# Shaping a minibinder against a Hyphomicrobiales invasion protein

The starting design was a 69-residue minibinder of helices and strands, modelled against an invasion protein from Hyphomicrobiales. All structures and binding outcomes here are predictions, with no measured affinities behind them.

Target sequence: MISLVPGIGAAQAQSGSQTASAASTLPGGASSLNETYRDWRVACAQQGTQKQCVLSQIQSQQNGQRVLAIELNAPSSNAVSGALVLPFGLALDSGVTFQIDEKPAMQPIRFRTCMPGGCLVTVNFDAPTLAALRAGSALKVKATADGGAIAPFSISLQGFGTALDRVGTLSR

Starting binder: QSLREQVEEAVRNDDVDALERLSGKIGTMNVVVDGEEKIFVFDNATNQFLIAFKKKDLSPEILAILESQ

The binder sat on the target mainly through its first two strands and adjoining loops. Binder T28, M29, F42, N44 and N47 met a largely polar stretch from target S60 to V67. Binder F40 and F49 lay on a more hydrophobic surface that included target P87, L90, P152 and F153, while binder D34 formed a salt bridge with target K140.

Each variant carried replacements in the binder and was compared with the baseline, the best design up to that point.

## 1. Q6→R/F49→Y

Q6, in the first helix, had no stable target contact. Loop residue F49 rested against target P87, L90, A145, A151 and F153 and shared a backbone hydrogen bond with F88. The binder bearing Q6→R/F49→Y outperformed the starting design in the prediction and became the baseline.

Y49 kept those contacts except P87, and R6 found no partner. Elsewhere, hydrogen bonds appeared from binder N44 to target Q65 and, through backbone, from binder E67 to target Q62. Tyrosine preserves the aromatic ring and adds a hydroxyl, which may have suited this patch, but neither replacement was tested alone.

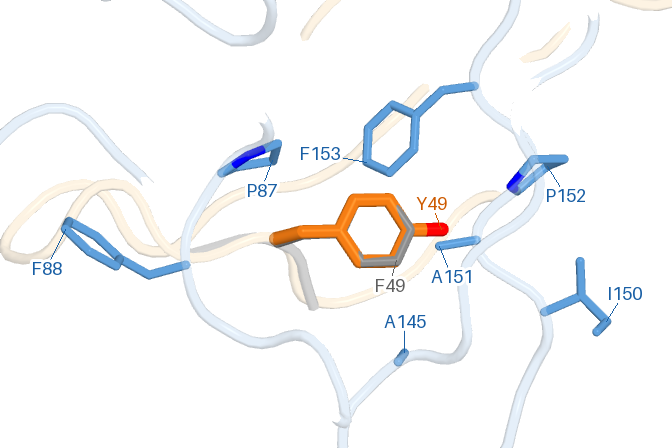
F49→Y near target P87, F88, A145, A151 and F153, with the old side chain gray, the new one orange and target residues blue. The close-ups each come from a single predicted structure, whose polar contacts are dashed; the text follows the consensus of the predictions, so the two can differ.

## 2. N47→E

In the baseline, loop residue N47 hydrogen-bonded to target Q61 and the R66 backbone, and leaned on Q65. N47→E was a probable large impairment to binding.

No reliable pose emerged. An asparagine amide both donates and accepts hydrogen bonds, whereas the longer, charged glutamate side chain only accepts, so it may have been unable to satisfy the same partners.

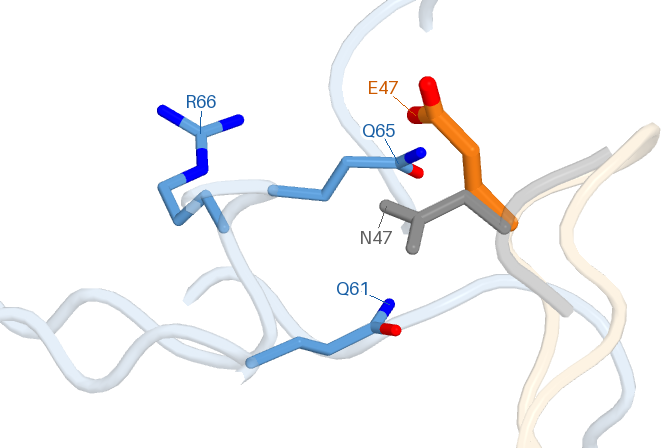
N47→E overlaid on the baseline pose, beside target Q61, Q65 and R66.

## 3. D34→L/Y49→R

Loop residue D34 paired with target K140, close to the like charge of target E102; Y49 covered the patch around target L90 and F153. Together, these replacements sharply weakened predicted affinity.

The binder could not be placed with confidence. Losing both a salt bridge and an aromatic ring probably outweighed any relief of charge repulsion.

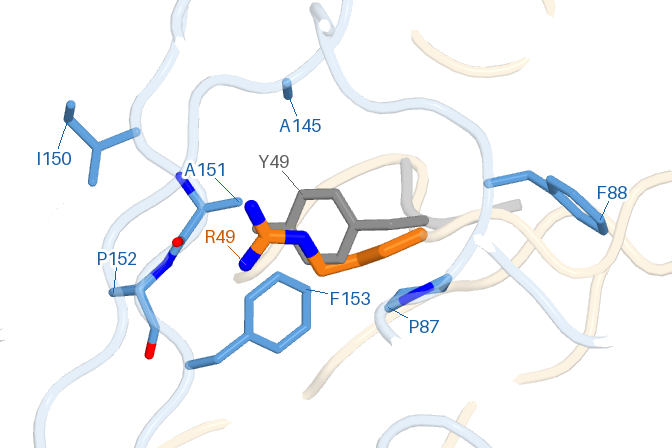
Y49→R overlaid on the baseline pose, near target P87, F88, A145 and F153.

## 4. M29→G/D34→E/N47→H/L50→A

First-strand M29 lay against target Q59, S60, Q61 and V67. D34 paired with target K140, N47 bonded to target Q61 and R66, and third-strand L50 had no lasting contact. Applied to the baseline, this set strongly disfavored modelled binding.

The pose was unresolved. Glycine and alanine may have removed packing and weakened the strands, though no single replacement could be blamed.

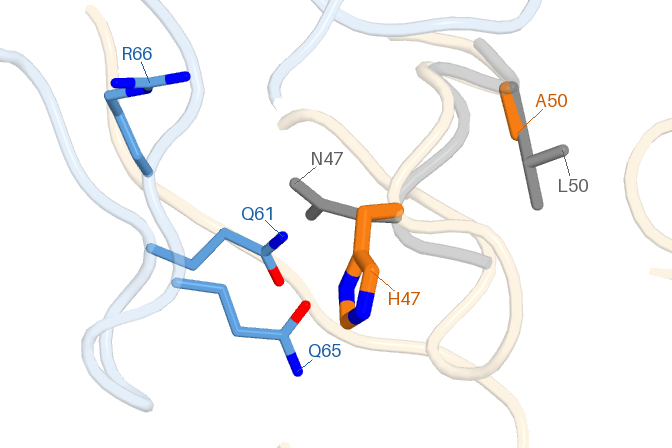
N47→H/L50→A overlaid on the baseline pose, with target Q61, Q65 and R66.

## 5. V33→I/F40→I/Q48→E/Y49→L

On the strands, V33 touched target S154, and F40 touched target P152 and F153. In the loop, Q48 met target F88 and G89, next to Y49 on its hydrophobic patch. The binder bearing all four replacements was predicted to underperform the baseline badly.

No dependable complex formed in the model. Removing two rings and adding a charge may have spoiled the fit, but the effects were inseparable.

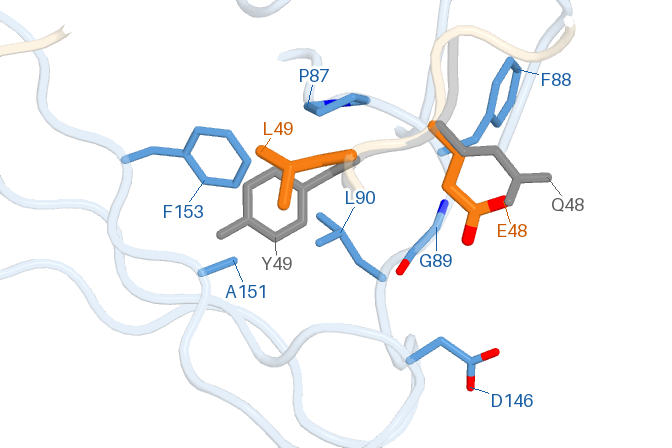
Q48→E/Y49→L overlaid on the baseline pose, near target F88, G89, L90 and F153.

## 6. T46→L

Loop residue T46 only grazed target F88. T46→L was computed to be a probable severe impairment.

The binder's placement became uncertain, which so faint a contact did not explain. The small, polar threonine may have helped shape the loop carrying binder N47 and Y49.

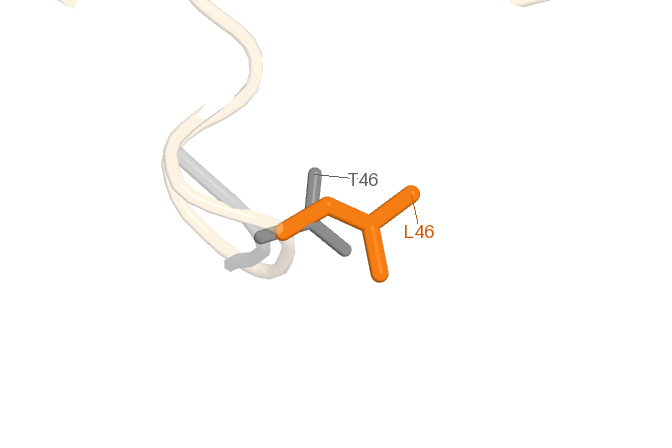
T46→L overlaid on the baseline pose, with no target residue near enough to draw.

## 7. N47→L

The N47 amide bonded to target Q61 and the R66 backbone. Replacing it with leucine greatly weakened predicted affinity.

There was no trustworthy pose. Leucine is close to asparagine in size but its side chain cannot hydrogen-bond, suggesting that filling the space was insufficient.

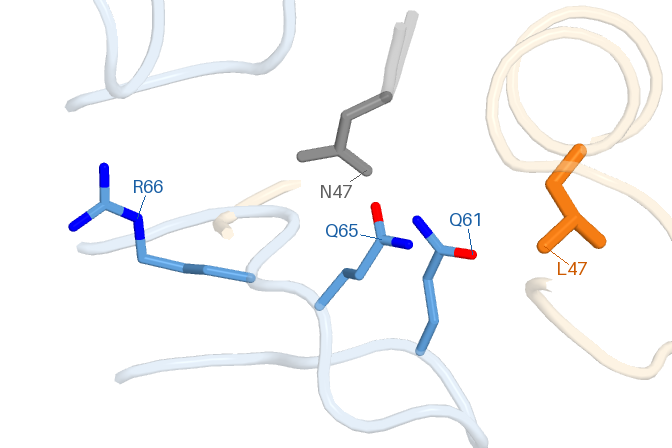
N47→L overlaid on the baseline pose, beside target Q61, Q65 and R66.

## 8. M29→P

M29 stretched across target Q59, S60, Q61 and V67. Applied to the baseline, M29→P heavily disfavored predicted binding.

The model settled on no clear arrangement. Proline lacks both methionine's reach and a backbone NH, so it probably lost packing and distorted the first strand.

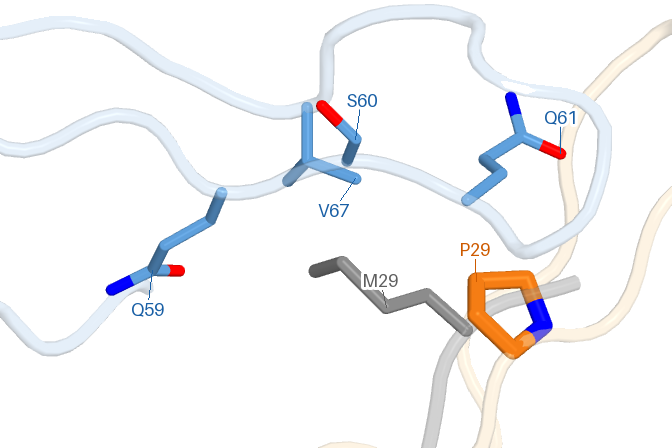
M29→P with target Q59, S60, Q61 and V67.

## 9. N47→G/Q48→E/Y49→F/A64→K

Binder N47, Q48 and Y49 spanned the target from Q61 across F88 to F153; A64, in the third helix, made no regular contact. The binder bearing these replacements fell far below the baseline in the prediction.

Its pose was undetermined. Phenylalanine had occupied position 49 in the starting interface, so losing the N47 amide seemed a likelier cause, although this variant did not isolate it.

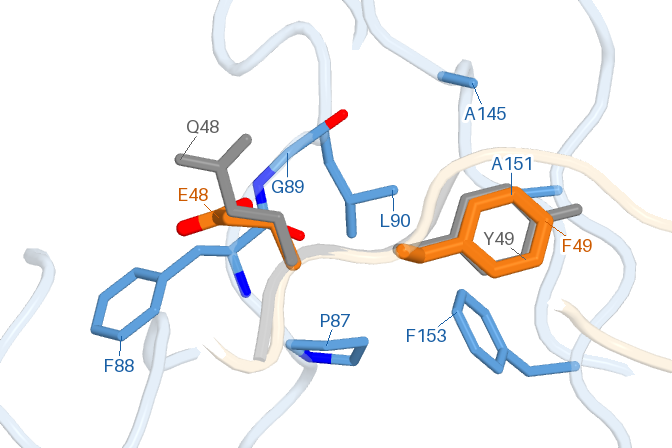
Q48→E/Y49→F overlaid on the baseline pose, near target F88, G89, L90 and F153.

## 10. N47→K

N47 lay against target Q65 while bonding to Q61 and R66. For predicted binding, N47→K amounted to a large impairment.

No credible pose resulted. With negative, nonpolar and positive side chains all faring poorly, the site appeared to depend on the short amide's particular geometry.

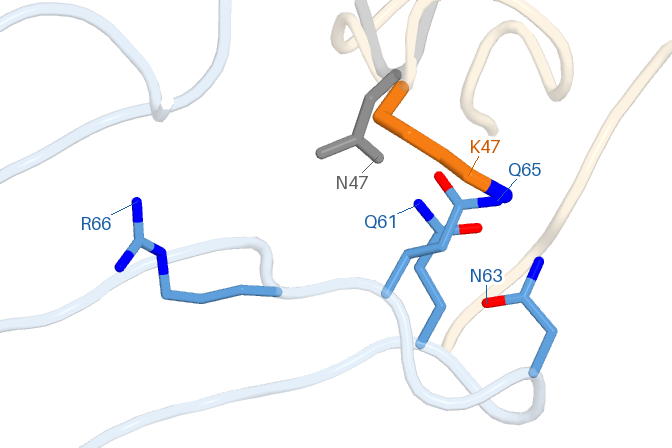
N47→K overlaid on the baseline pose, beside target Q61, N63, Q65 and R66.

## 11. M29→R/A52→G

M29 contacted target Q59 to Q61 and V67, while third-strand A52 had no consistent partner. This pair markedly weakened computed affinity.

New contacts could not be assigned. Arginine may have put charge where methionine had packed, or glycine may have loosened the sheet.

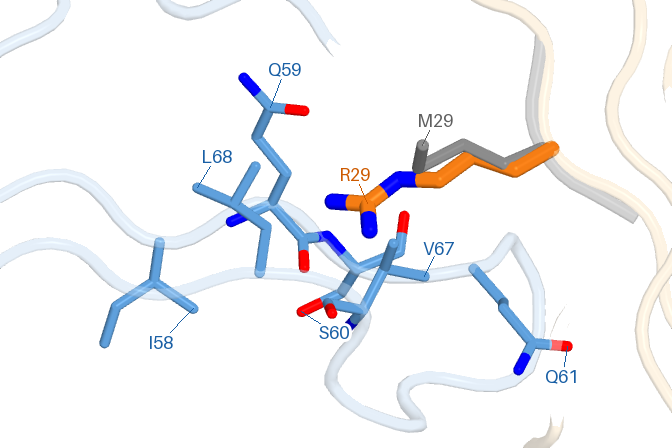
M29→R overlaid on the baseline pose, near target Q59, S60, Q61 and V67.

## 12. R4→A/N30→L/F42→L/Y49→F

First-helix R4 brushed target D146, and first-strand N30 had no stable contact. Second-strand F42 touched target Q61, V67 and P87, while Y49 sat by target F153. Applied to the baseline, the combination strongly disfavored modelled binding.

The binder lacked a reliable placement. Leucine may have been too small to replace F42 between the polar and hydrophobic surfaces, but the accompanying changes left this uncertain.

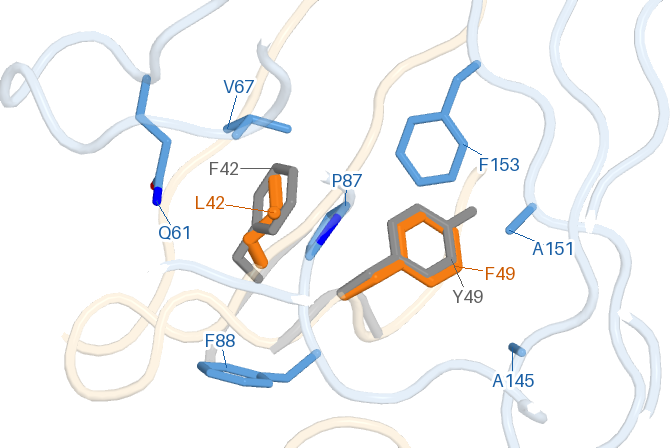
F42→L/Y49→F with target Q61, V67, P87, F88 and F153.

## 13. F40→Y/F42→I/T46→D/E67→R

F40 rested on target P152 and F153, and F42 on target Q61, V67 and P87. T46 skimmed target F88, and third-helix E67 had a backbone hydrogen bond with target Q62. The binder bearing this set was predicted to underperform the baseline by a wide margin.

No convincing pose was found. Altered strand packing, a disturbed loop or the charge reversal could each have contributed.

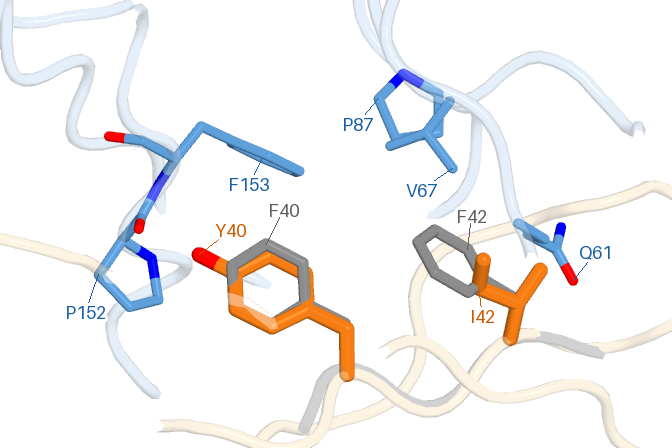
F40→Y/F42→I overlaid on the baseline pose, near target Q61, V67, P87, P152 and F153.

## 14. N44→K

Loop residue N44 hydrogen-bonded to target N63 and Q65. N44→K was a probable improvement in modelled binding and was carried forward.

K44 only brushed those two residues, and binder M29 lost its packing against target Q61. The contacts did not explain the gain, though they suggested that this amide's hydrogen bonds were dispensable.

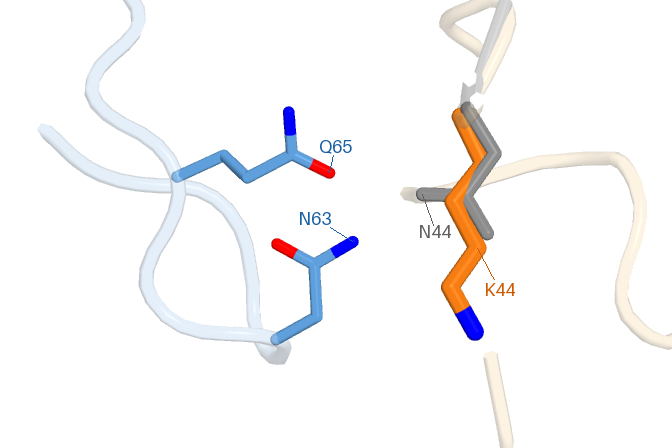
N44→K beside target N63 and Q65.

## 15. E67→F

E67, near the binder's C-terminus, held a backbone hydrogen bond with target Q62. E67→F greatly weakened predicted affinity relative to the new baseline.

The pose became unreliable. A backbone contact offered little explanation, but a bulky hydrophobic ring may have been ill suited to these polar surroundings.

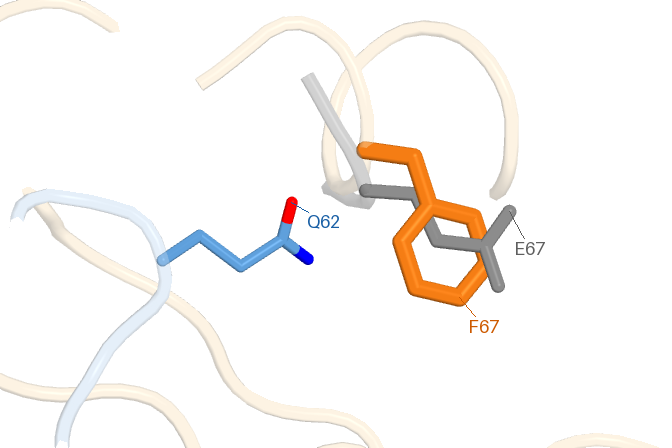
E67→F overlaid on the baseline pose, beside target Q62.

## 16. F40→L

Second-strand F40 pressed against target P152 and F153. Applied to the baseline, F40→L strongly favored predicted binding, and it was kept.

L40 retained both partners. Binder A52 now reached target P152 and binder D34 gained a salt bridge to target K142, while binder N47 stopped packing against target Q65. The smaller hydrophobic side chain may have let the sheet settle closer to the target.

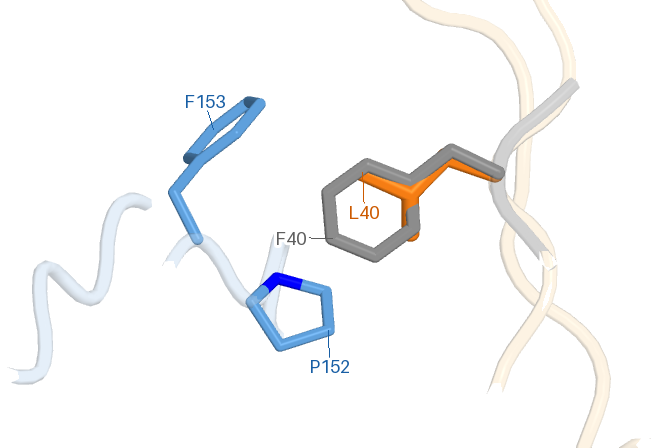
F40→L with target P152 and F153.

## 17. N47→F

N47 still bonded to target Q61 and the R66 backbone. The binder bearing N47→F substantially underperformed the baseline in the prediction.

The pose shifted, with F47 lying against target L120 and T122. The ring could not reproduce the amide's hydrogen bonds, which had probably helped hold the binder in register.

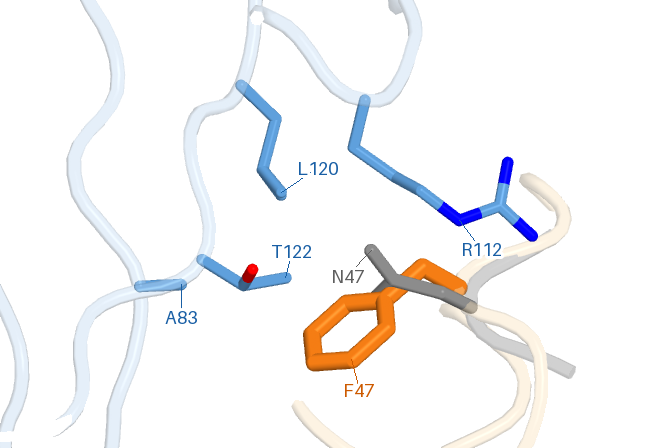
N47→F with the baseline binder overlaid on the variant's pose, near target A83, R112, L120 and T122.

## 18. R4→K/D17→E/K38→W/E67→D

In this baseline, helical residues R4 and D17 had no persistent target contacts. Second-strand K38 grazed target P152, and E67 only lightly met target Q62. These replacements improved predicted affinity and were retained.

K4 hydrogen-bonded to the backbone of target D146, W38 lay against target P152, and D67 made a backbone hydrogen bond with target Q62; E17 remained unengaged. Binder V31 gained packing against target F153 and S154, and binder Y49 against target P87. Tryptophan often stacks favorably on proline and may have helped, but the credit belonged to the set.

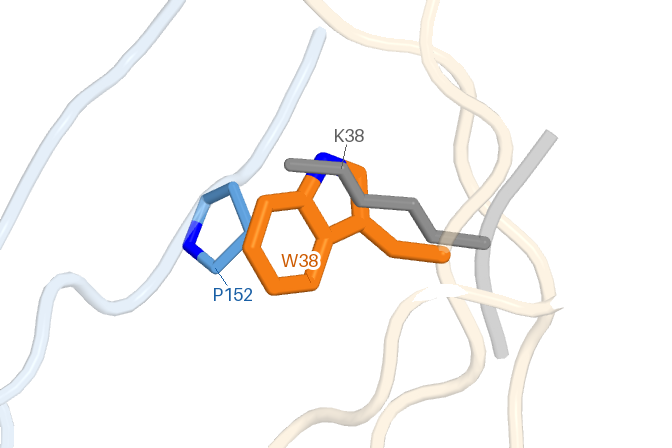
K38→W beside target P152.

## What this target wants from a binder

Variant 18 was the best design overall, predicted to bind far better than the start and with a confidently modelled interface. It carried R4→K/Q6→R/D17→E/K38→W/F40→L/N44→K/F49→Y/E67→D.

Final binder: QSLKERVEEAVRNDDVEALERLSGKIGTMNVVVDGEEWILVFDKATNQYLIAFKKKDLSPEILAILDSQ

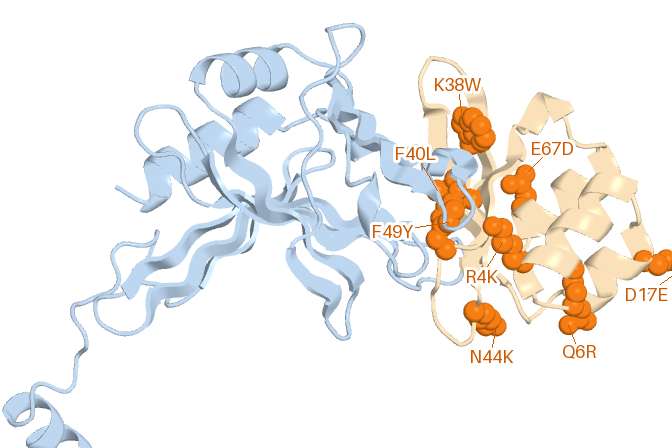
The final complex, with the target pale blue, the binder pale orange and side chains that differ from the start as orange spheres.

Along the target's polar stretch, the predictions favored asparagine at binder position 47, bonding to target Q61, Q65 and the R66 backbone. Binder M29 and F42 supplied packing around target V67, although the case for those exact side chains rested mostly on combined replacements. Lysine was preferred to asparagine at binder position 44.

On the hydrophobic surface, the best models placed an aromatic ring, tyrosine, at binder position 49 and preferred leucine to phenylalanine at 40. Binder V31, V33, W38 and A52 completed the nonpolar cover over target P152 and F153. Nearby, acidic binder D34 paired with target K140 and K142, and binder K4 reached the backbone of target D146.

The predictions argued against charged or hydrophobic replacements at binder position 47, proline at 29, leucine at 46 and phenylalanine at 67. The last two showed that even a residue with little target contact could be costly to replace.